# Shaping a minibinder for an ArsR-family regulator

The target is an ArsR-family transcriptional regulator from Actinomycetes, possibly just one domain of it: MTDEARERSIKLTDPRTLRAYAHPLRLRLIGLLRRDGPMTATQAAARLDDNVPNCSFHLRQLAKYGFAERVPGADGRERPWRATTRYTSWDDDSDDPAMKAATDQLNSVMLAVFVQYAQDYLAVRGDEPVEWRAAAGFGDALLHVTAAELRELTEEVDALLARYDDRAADPARRPAGSRPVQIIQMAVPRGPVPPDDRRSETEP

The starting binder has 81 residues: RRRRRRRIRLKIRIYNDKDGDEVFGVYLYDDDDDEVIFHEEFNINGDNFDIDEEEVKDLIDFVIELAAEEGADVTIEFYVE

Backbone model:
């Protein structure tokens, strides 16, 4: 009963926690734990092709900041790790220079992780069944929207994705033939800030 | 018969790599065969990445714990190159 009540998300609100999250191996570890955990540092190192002490250190750092925790092991020799939440979020609206710097670092590392996910798929897509190749893939759209309209659109997309949240929390709800699918979303303005954002009067 | 304790060296380096990036490196190696057991590197120039003092302390504590589990003597070396 209480084991089913894992929190959906953790929101990062301070520069130290943002910087702790913004480490390439830590991002790979938390993603692996969310997808396939619980697992030991030895299992994680094998999955990531990294060494066990590196993974062990970074798992302890994730636990220090609340992203991961140890759970009882089957035989008690090596206790596995699990993620404490399924999602991480943060706001990019602070004027604090330390928050800005940490957010810049996190955005940069996240972009590299997203590219790696895409490259991993490209490396194997030739062997994918046609049903999966046709459903998966890359795409983009160019829209002309205000900041408020973009925020609303992003929220609607998040709501559509949230329809599948019960399957993340409960494997028994996953249909036969389902597999993990990473949805990567990057909505970035192109070109300069529009002049109509400026309310300064040309009239004195 | 139980004479030889494993010797482990903790090496801390600040150096510029061949691309000109400043790197802060922490390495753990077996002193007898120079095998690198663990390493972590921080790029501190090109990525606007600050070295977190608390993380350095956590890493040192981790290495000491790892050495103690092995019954090892630990030597700490610090280099600025």

The target's site is mostly helical. P53 and F57 offer nonpolar surface, with N51, N54 and Q61 among their polar neighbours, while R16, R19, R26, R60 and K64 supply positive charge. A98, A101 and A102 lie on a helix further along the chain. The binder meets the site with its third strand and first helix.

All structures and binding verdicts here are computed, not measured. Each trial makes substitutions in the parent, the best design so far.

## The strand and the helix face

Problem: Does F38I leave the binder binding the target better or worse than the parent?

Solution: Far better, the prediction says. On the binder's strand, F38 rests against target P53, N54 and F57, whereas I38 touches only N54. Binder I37, E40 and I51 gain packing against target P53, H23 and R19 respectively, though binder D52 loses its salt bridge to R16. The smaller, strand-friendly isoleucine may let the surfaces settle together. This variant becomes the parent.

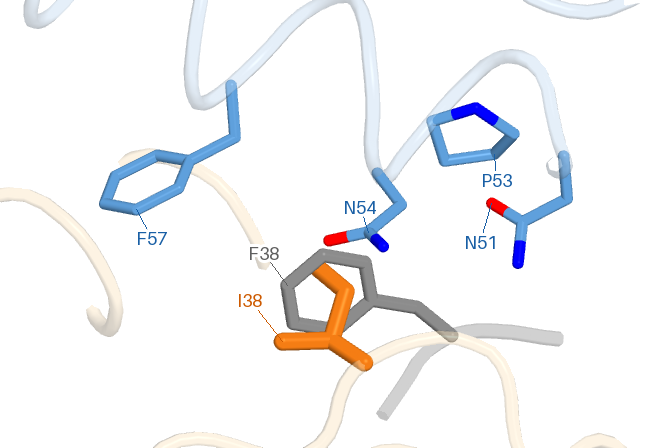
F38I near target N51, P53, N54 and F57, with the old side chain gray, the new one orange and target residues blue. Throughout, dashed lines are the polar contacts of just the one model drawn; the description keeps to bonds found in a majority of the models.

Problem: Does D50N/D58Y affect how the binder binds?

Solution: It seems to: predicted binding weakens sharply, and no reliable pose emerges. Both positions are in the binder's helix. D50 has no steady contact, but D58 hydrogen-bonds to target Q61 and pairs with K64. A bulky, neutral tyrosine cannot keep that salt bridge, a plausible cause, although neither substitution is tested alone.

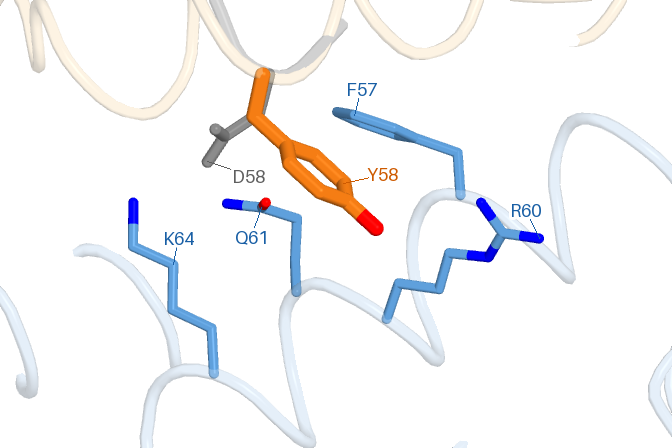
D58Y beside target F57, R60, Q61 and K64.

Problem: Should E55K/L59E be avoided?

Solution: Yes, modelled binding drops steeply, leaving the binder's placement uncertain. In the parent's helix, E55 pairs with target R26 and L59 lies against F57. Lysine would bring like charges together, and glutamate would put a charge against an aromatic ring. Either could be responsible.

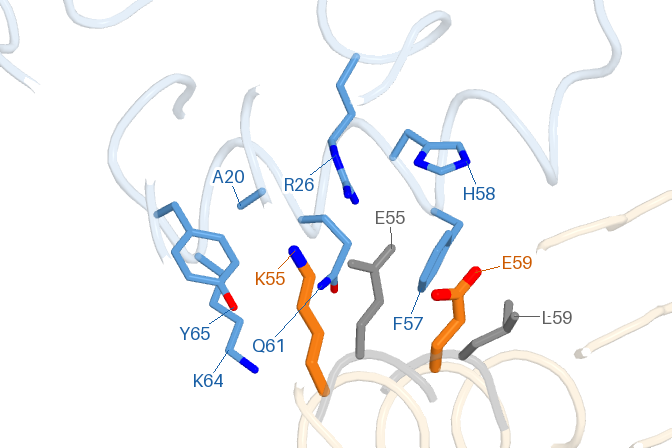
E55K/L59E laid onto the parent's pose, near target R26, F57, H58 and Q61.

Problem: Is binding enhanced by I37D?

Solution: No, it is predicted to be greatly diminished. This strand position keeps its backbone hydrogen bond to target N51 but stops packing against P53. Binder I38 picks up P53, while binder L66 loses it and I51 loses R19. A short, charged side chain is probably poor company for the proline ring.

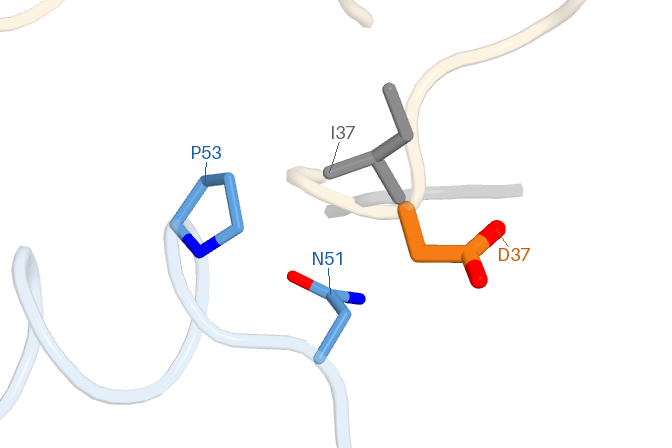
I37D beside target N51 and P53.

Problem: Does the L66V variant bind less or more avidly than the parent?

Solution: Less avidly, in the model. From the binder's helix, L66 reaches target P53, and valine is apparently too short to do so. Binder I51 also loses R19, and the return of the salt bridge from binder D52 to R16 does not compensate.

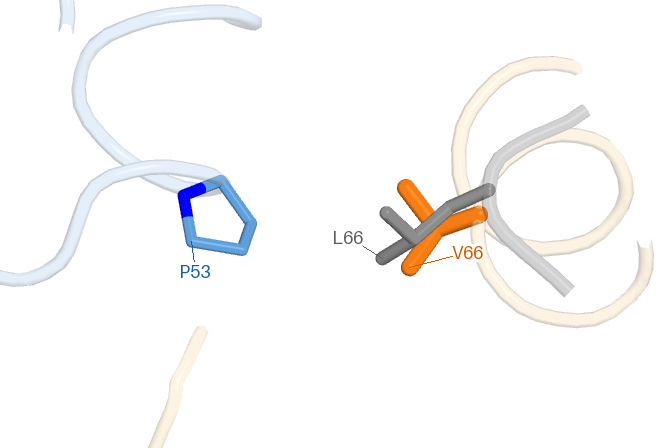
L66V beside target P53.

Problem: Is binding better or worse with L59V/E65D?

Solution: Much worse by prediction, with no dependable arrangement of the complex. Both substitutions shorten helix side chains: L59, which touches target F57, and E65, which pairs with R60. Lost reach could matter at either, and both replacements are poorer helix formers.

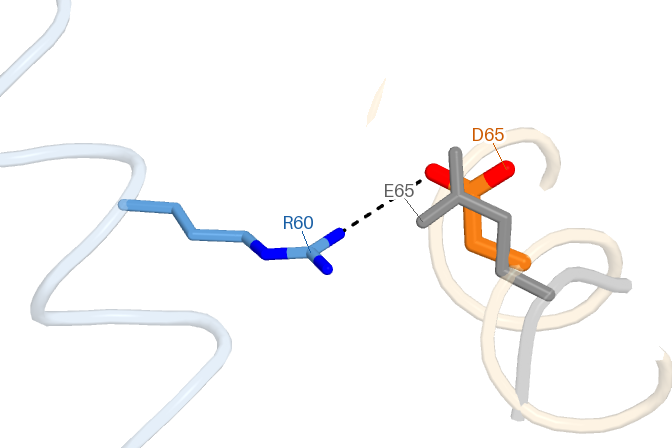
E65D beside target R60.

Problem: Does L59G/F62L have any effect on binding?

Solution: It appears to: computed binding weakens greatly, and the model cannot place the binder with confidence. The parent's F62 spans target P53, S56, F57 and R60, with L59 joining it on F57 from the preceding helical turn. Shrinking both probably hollows out this patch, and glycine may also loosen the helix.

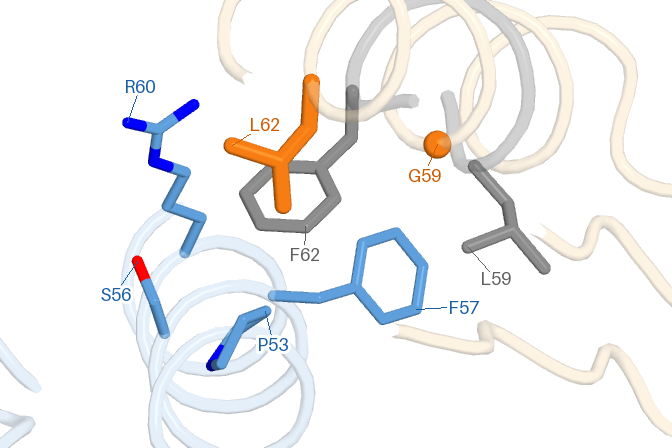
L59G/F62L near target P53, S56, F57 and R60.

## The strand edge, the loop and the nearby helix

Problem: Should I37L/I51V be avoided?

Solution: No, it boosts predicted binding. On the strand, L37 keeps the backbone hydrogen bond to target N51 and packs against that residue instead of P53. In the helix, V51 touches R16 and R19, as I51 does. The binder's loop also engages: D47 meets target A101, and N48 hydrogen-bonds to the backbone of A98 and A102. A small shift in fit may bring the loop within reach, but neither substitution can claim sole credit. Both carry forward into the new parent.

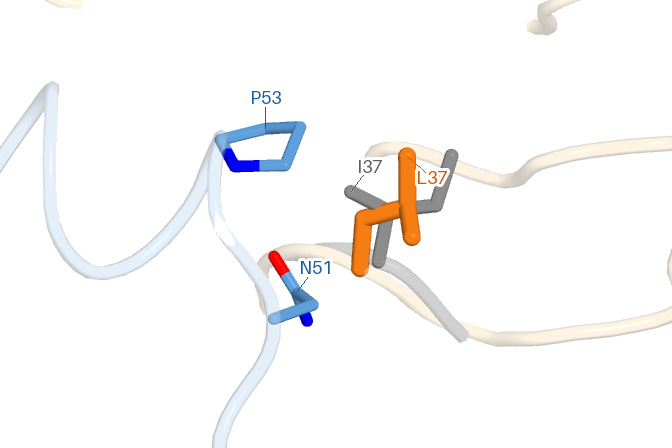
I37L beside target N51 and P53.

Problem: Does D47I enhance binding?

Solution: No, the model has it strongly diminished. Isoleucine might seem a natural partner for target A101, yet it loses that contact, and binder N48 loses its bonds to A98 and A102. Binder E54 gains packing on K64, to little avail. Aspartate may support a loop shape that the branched isoleucine disfavors.

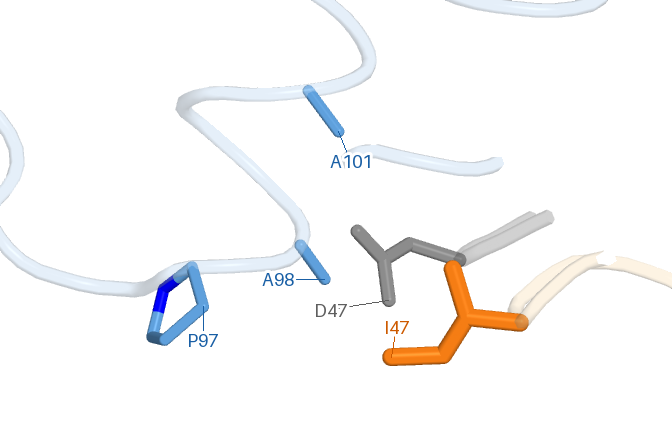
D47I near target P97, A98 and A101.

Problem: Does D58E make the binder less or more avid?

Solution: Far less avid, according to the prediction. The glutamate keeps both the hydrogen bond to target Q61 and the salt bridge to K64, while its packing moves from Q61 to K64. The binder's loop, however, loses A98, A101 and A102. One extra methylene may nudge the helix out of position, though the local contacts hardly explain so large a drop.

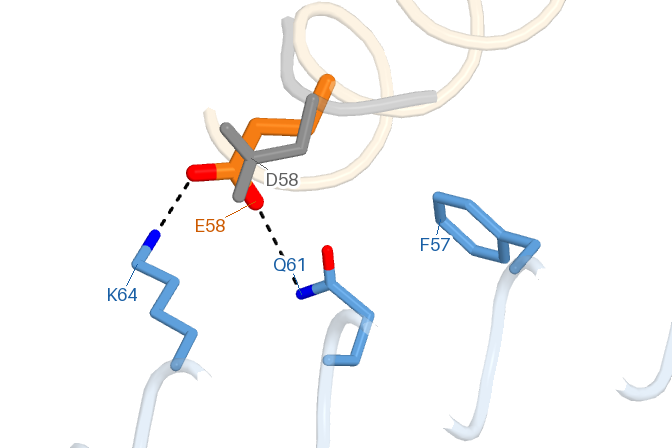
D58E beside target F57, Q61 and K64.

Problem: Does L66W leave binding better or worse?

Solution: Neither; predicted binding looks about equal, and the parent stays. Tryptophan touches target P53 just as leucine does. Together with L66V, this suggests that the position needs reach and tolerates bulk. Binder N48 loses its bonds to A98 and A102 here too, so their loss need not be costly in itself.

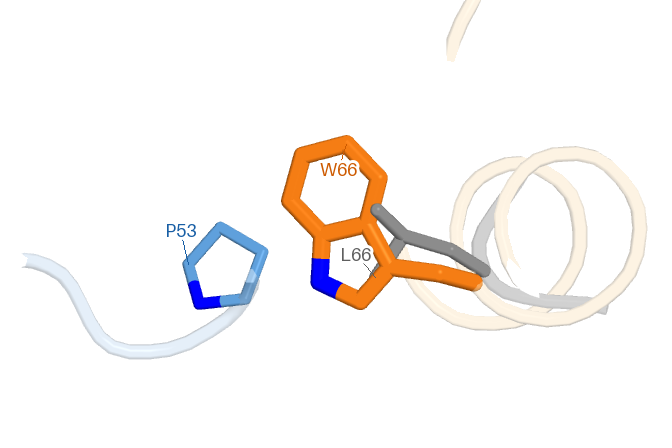
L66W beside target P53.

Problem: Does N48D/V51D affect binding?

Solution: It seems to: modelled binding weakens. Binder D48 forms a salt bridge with target R19, and D51 pairs with both R16 and R19. But position 48 gives up its bonds to A98 and A102, position 51 stops packing on R19, and binder D47 and E55 lose their packing on A101 and F57. The new charge pairs may not repay the lost fit, especially in an already acidic stretch of the binder.

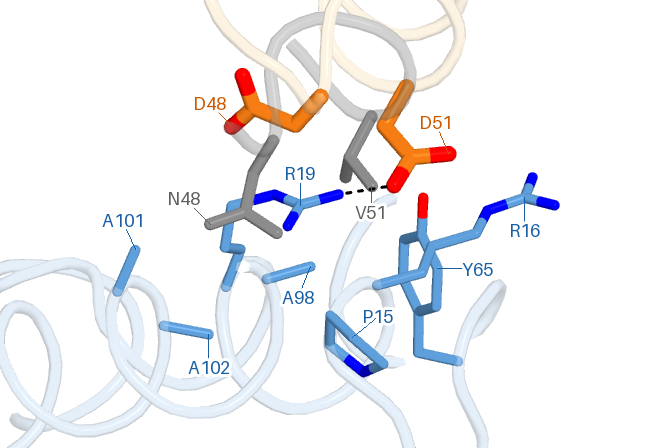
N48D/V51D near target R16, R19, A98, A101 and A102.

## Around the target's P53 and F57

Problem: Should F62H be avoided?

Solution: Yes, binding drops heavily in the prediction. Histidine still touches target S56 and F57 and adds a hydrogen bond to the P53 backbone. It no longer packs against P53 or R60, however, and the binder's loop loses A98, A101 and A102. The broader, nonpolar phenyl ring seems to suit this surface better.

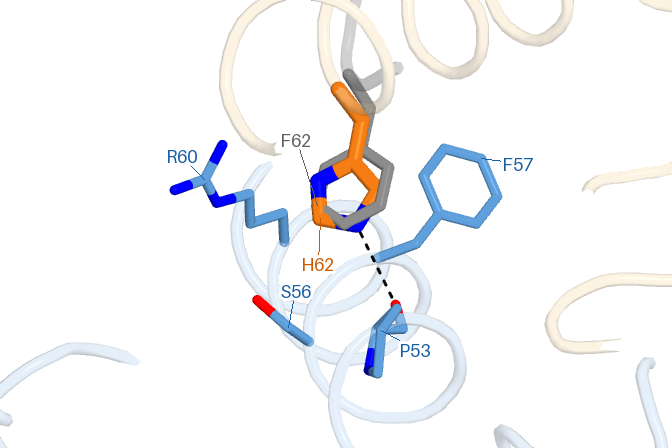
F62H beside target P53, S56, F57 and R60.

Problem: Is binding enhanced by I38F?

Solution: No, it is expected to fall a long way. The restored phenylalanine touches target N54 and F57, where the parent's isoleucine touches P53 and N54. Binder E54 gains packing on K64, but L37 loses its packing on N51, D47 loses A101 and N48 loses A98. As in the first trial, the larger ring appears to hinder the fit elsewhere.

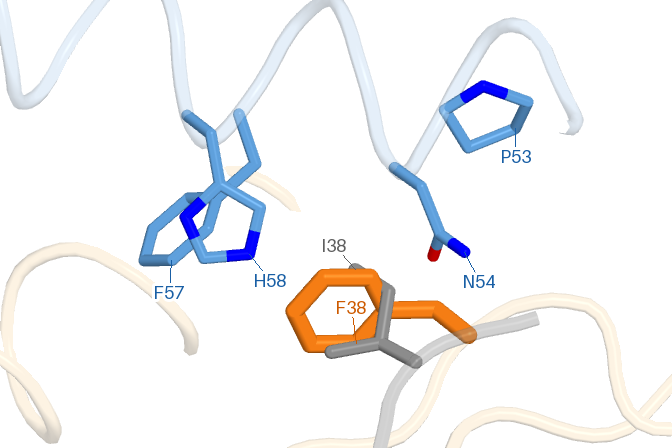
I38F beside target P53, N54, F57 and H58.

## The loop and the central helix

Problem: Does the N48E variant bind less or more avidly than the parent?

Solution: Less avidly, as modelled. In the binder's loop, N48 lies against target R19 and bonds to the A98 and A102 backbone, whereas glutamate holds no steady contact. Binder D47 loses A101 as well, while E54 gains packing on K64. Asparagine's amide can donate hydrogen bonds and a carboxylate cannot, which may help explain why both acidic replacements at 48 appear in weaker designs.

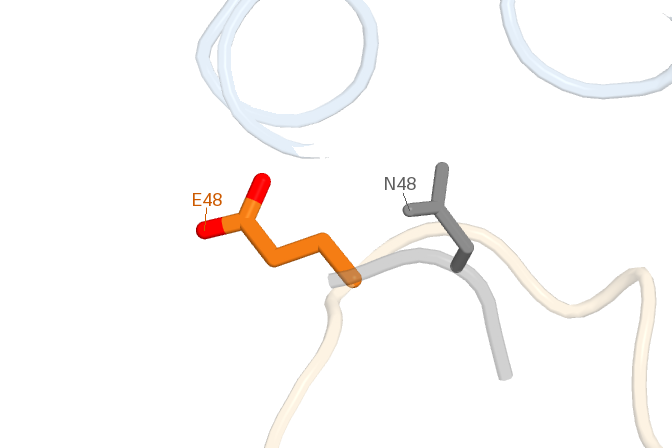
N48E, with the old binder laid onto the new pose and no target residue close enough to draw.

Problem: Is the binder better or worse off with E55R/L59E?

Solution: Far worse off in predicted binding, with no trustworthy pose. The parent's E55 pairs with target R26 and, like L59, touches F57. Arginine would face another arginine, while glutamate would replace a nonpolar contact with a charge. Since L59E is also present in the E55K trial, the cost of reversing the charge at 55 remains unisolated.

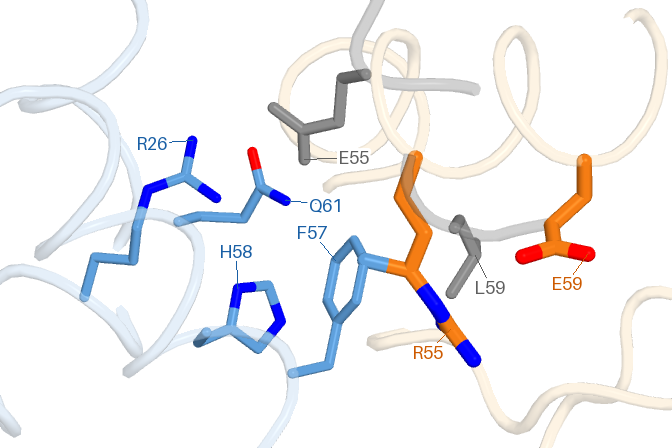
E55R/L59E near target R26, F57, H58 and Q61.

Problem: Does L59A/L66W affect binding?

Solution: It seems to: computed binding weakens severely. Binder A59 still touches target F57 and W66 still touches P53, but E55 loses F57 and N48 loses its bonds to A98 and A102. L66W alone is about neutral, which points to L59A, at least in this pairing. Alanine probably covers too little of the aromatic ring.

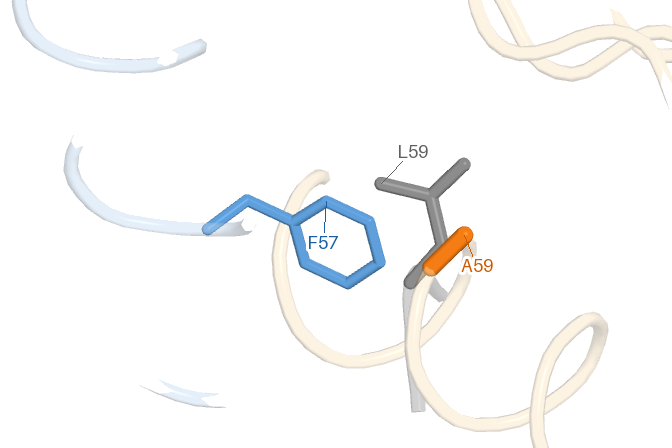
L59A beside target F57.

## What this target wants

The best design carries I37L/F38I/I51V and is predicted to bind far better than the start, with a confidently modelled interface: RRRRRRRIRLKIRIYNDKDGDEVFGVYLYDDDDDEVLIHEEFNINGDNFDVDEEEVKDLIDFVIELAAEEGADVTIEFYVE

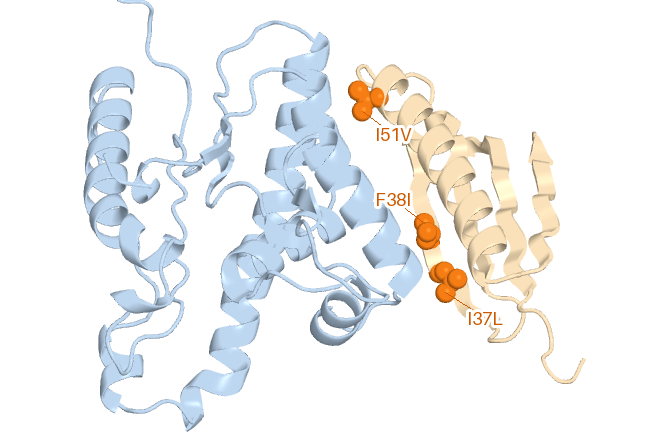
The final complex, with the target pale blue, the binder pale orange and side chains that differ from the start shown as orange spheres.

The predictions favor a well-fitted nonpolar centre around target P53 and F57. On the binder's helix, that means leucine at 59, phenylalanine at 62 and a side chain with reach at 66, either leucine or tryptophan. On the strand, they favor isoleucine over phenylalanine at 38 and a nonpolar residue at 37, where leucine works in combination with valine at 51.

Around that centre, the best model sets binder acids against target bases: D50 with R16, D52 with R19, E54 with R16 and K64, E55 with R26, D58 with K64 and E65 with R60. Most are not tested individually, but at 58 aspartate is strongly preferred to glutamate. Binder E40 hydrogen-bonds to target H23 and H58, and the loop does best with D47 and N48 facing the target helix that carries A98, A101 and A102.

The predictions argue against shrinking the nonpolar side chains at 59 and 66, putting histidine at 62, and adding acids at 37 or 48. Even beside the target's arginines, extra salt bridges do not guarantee a better modelled fit.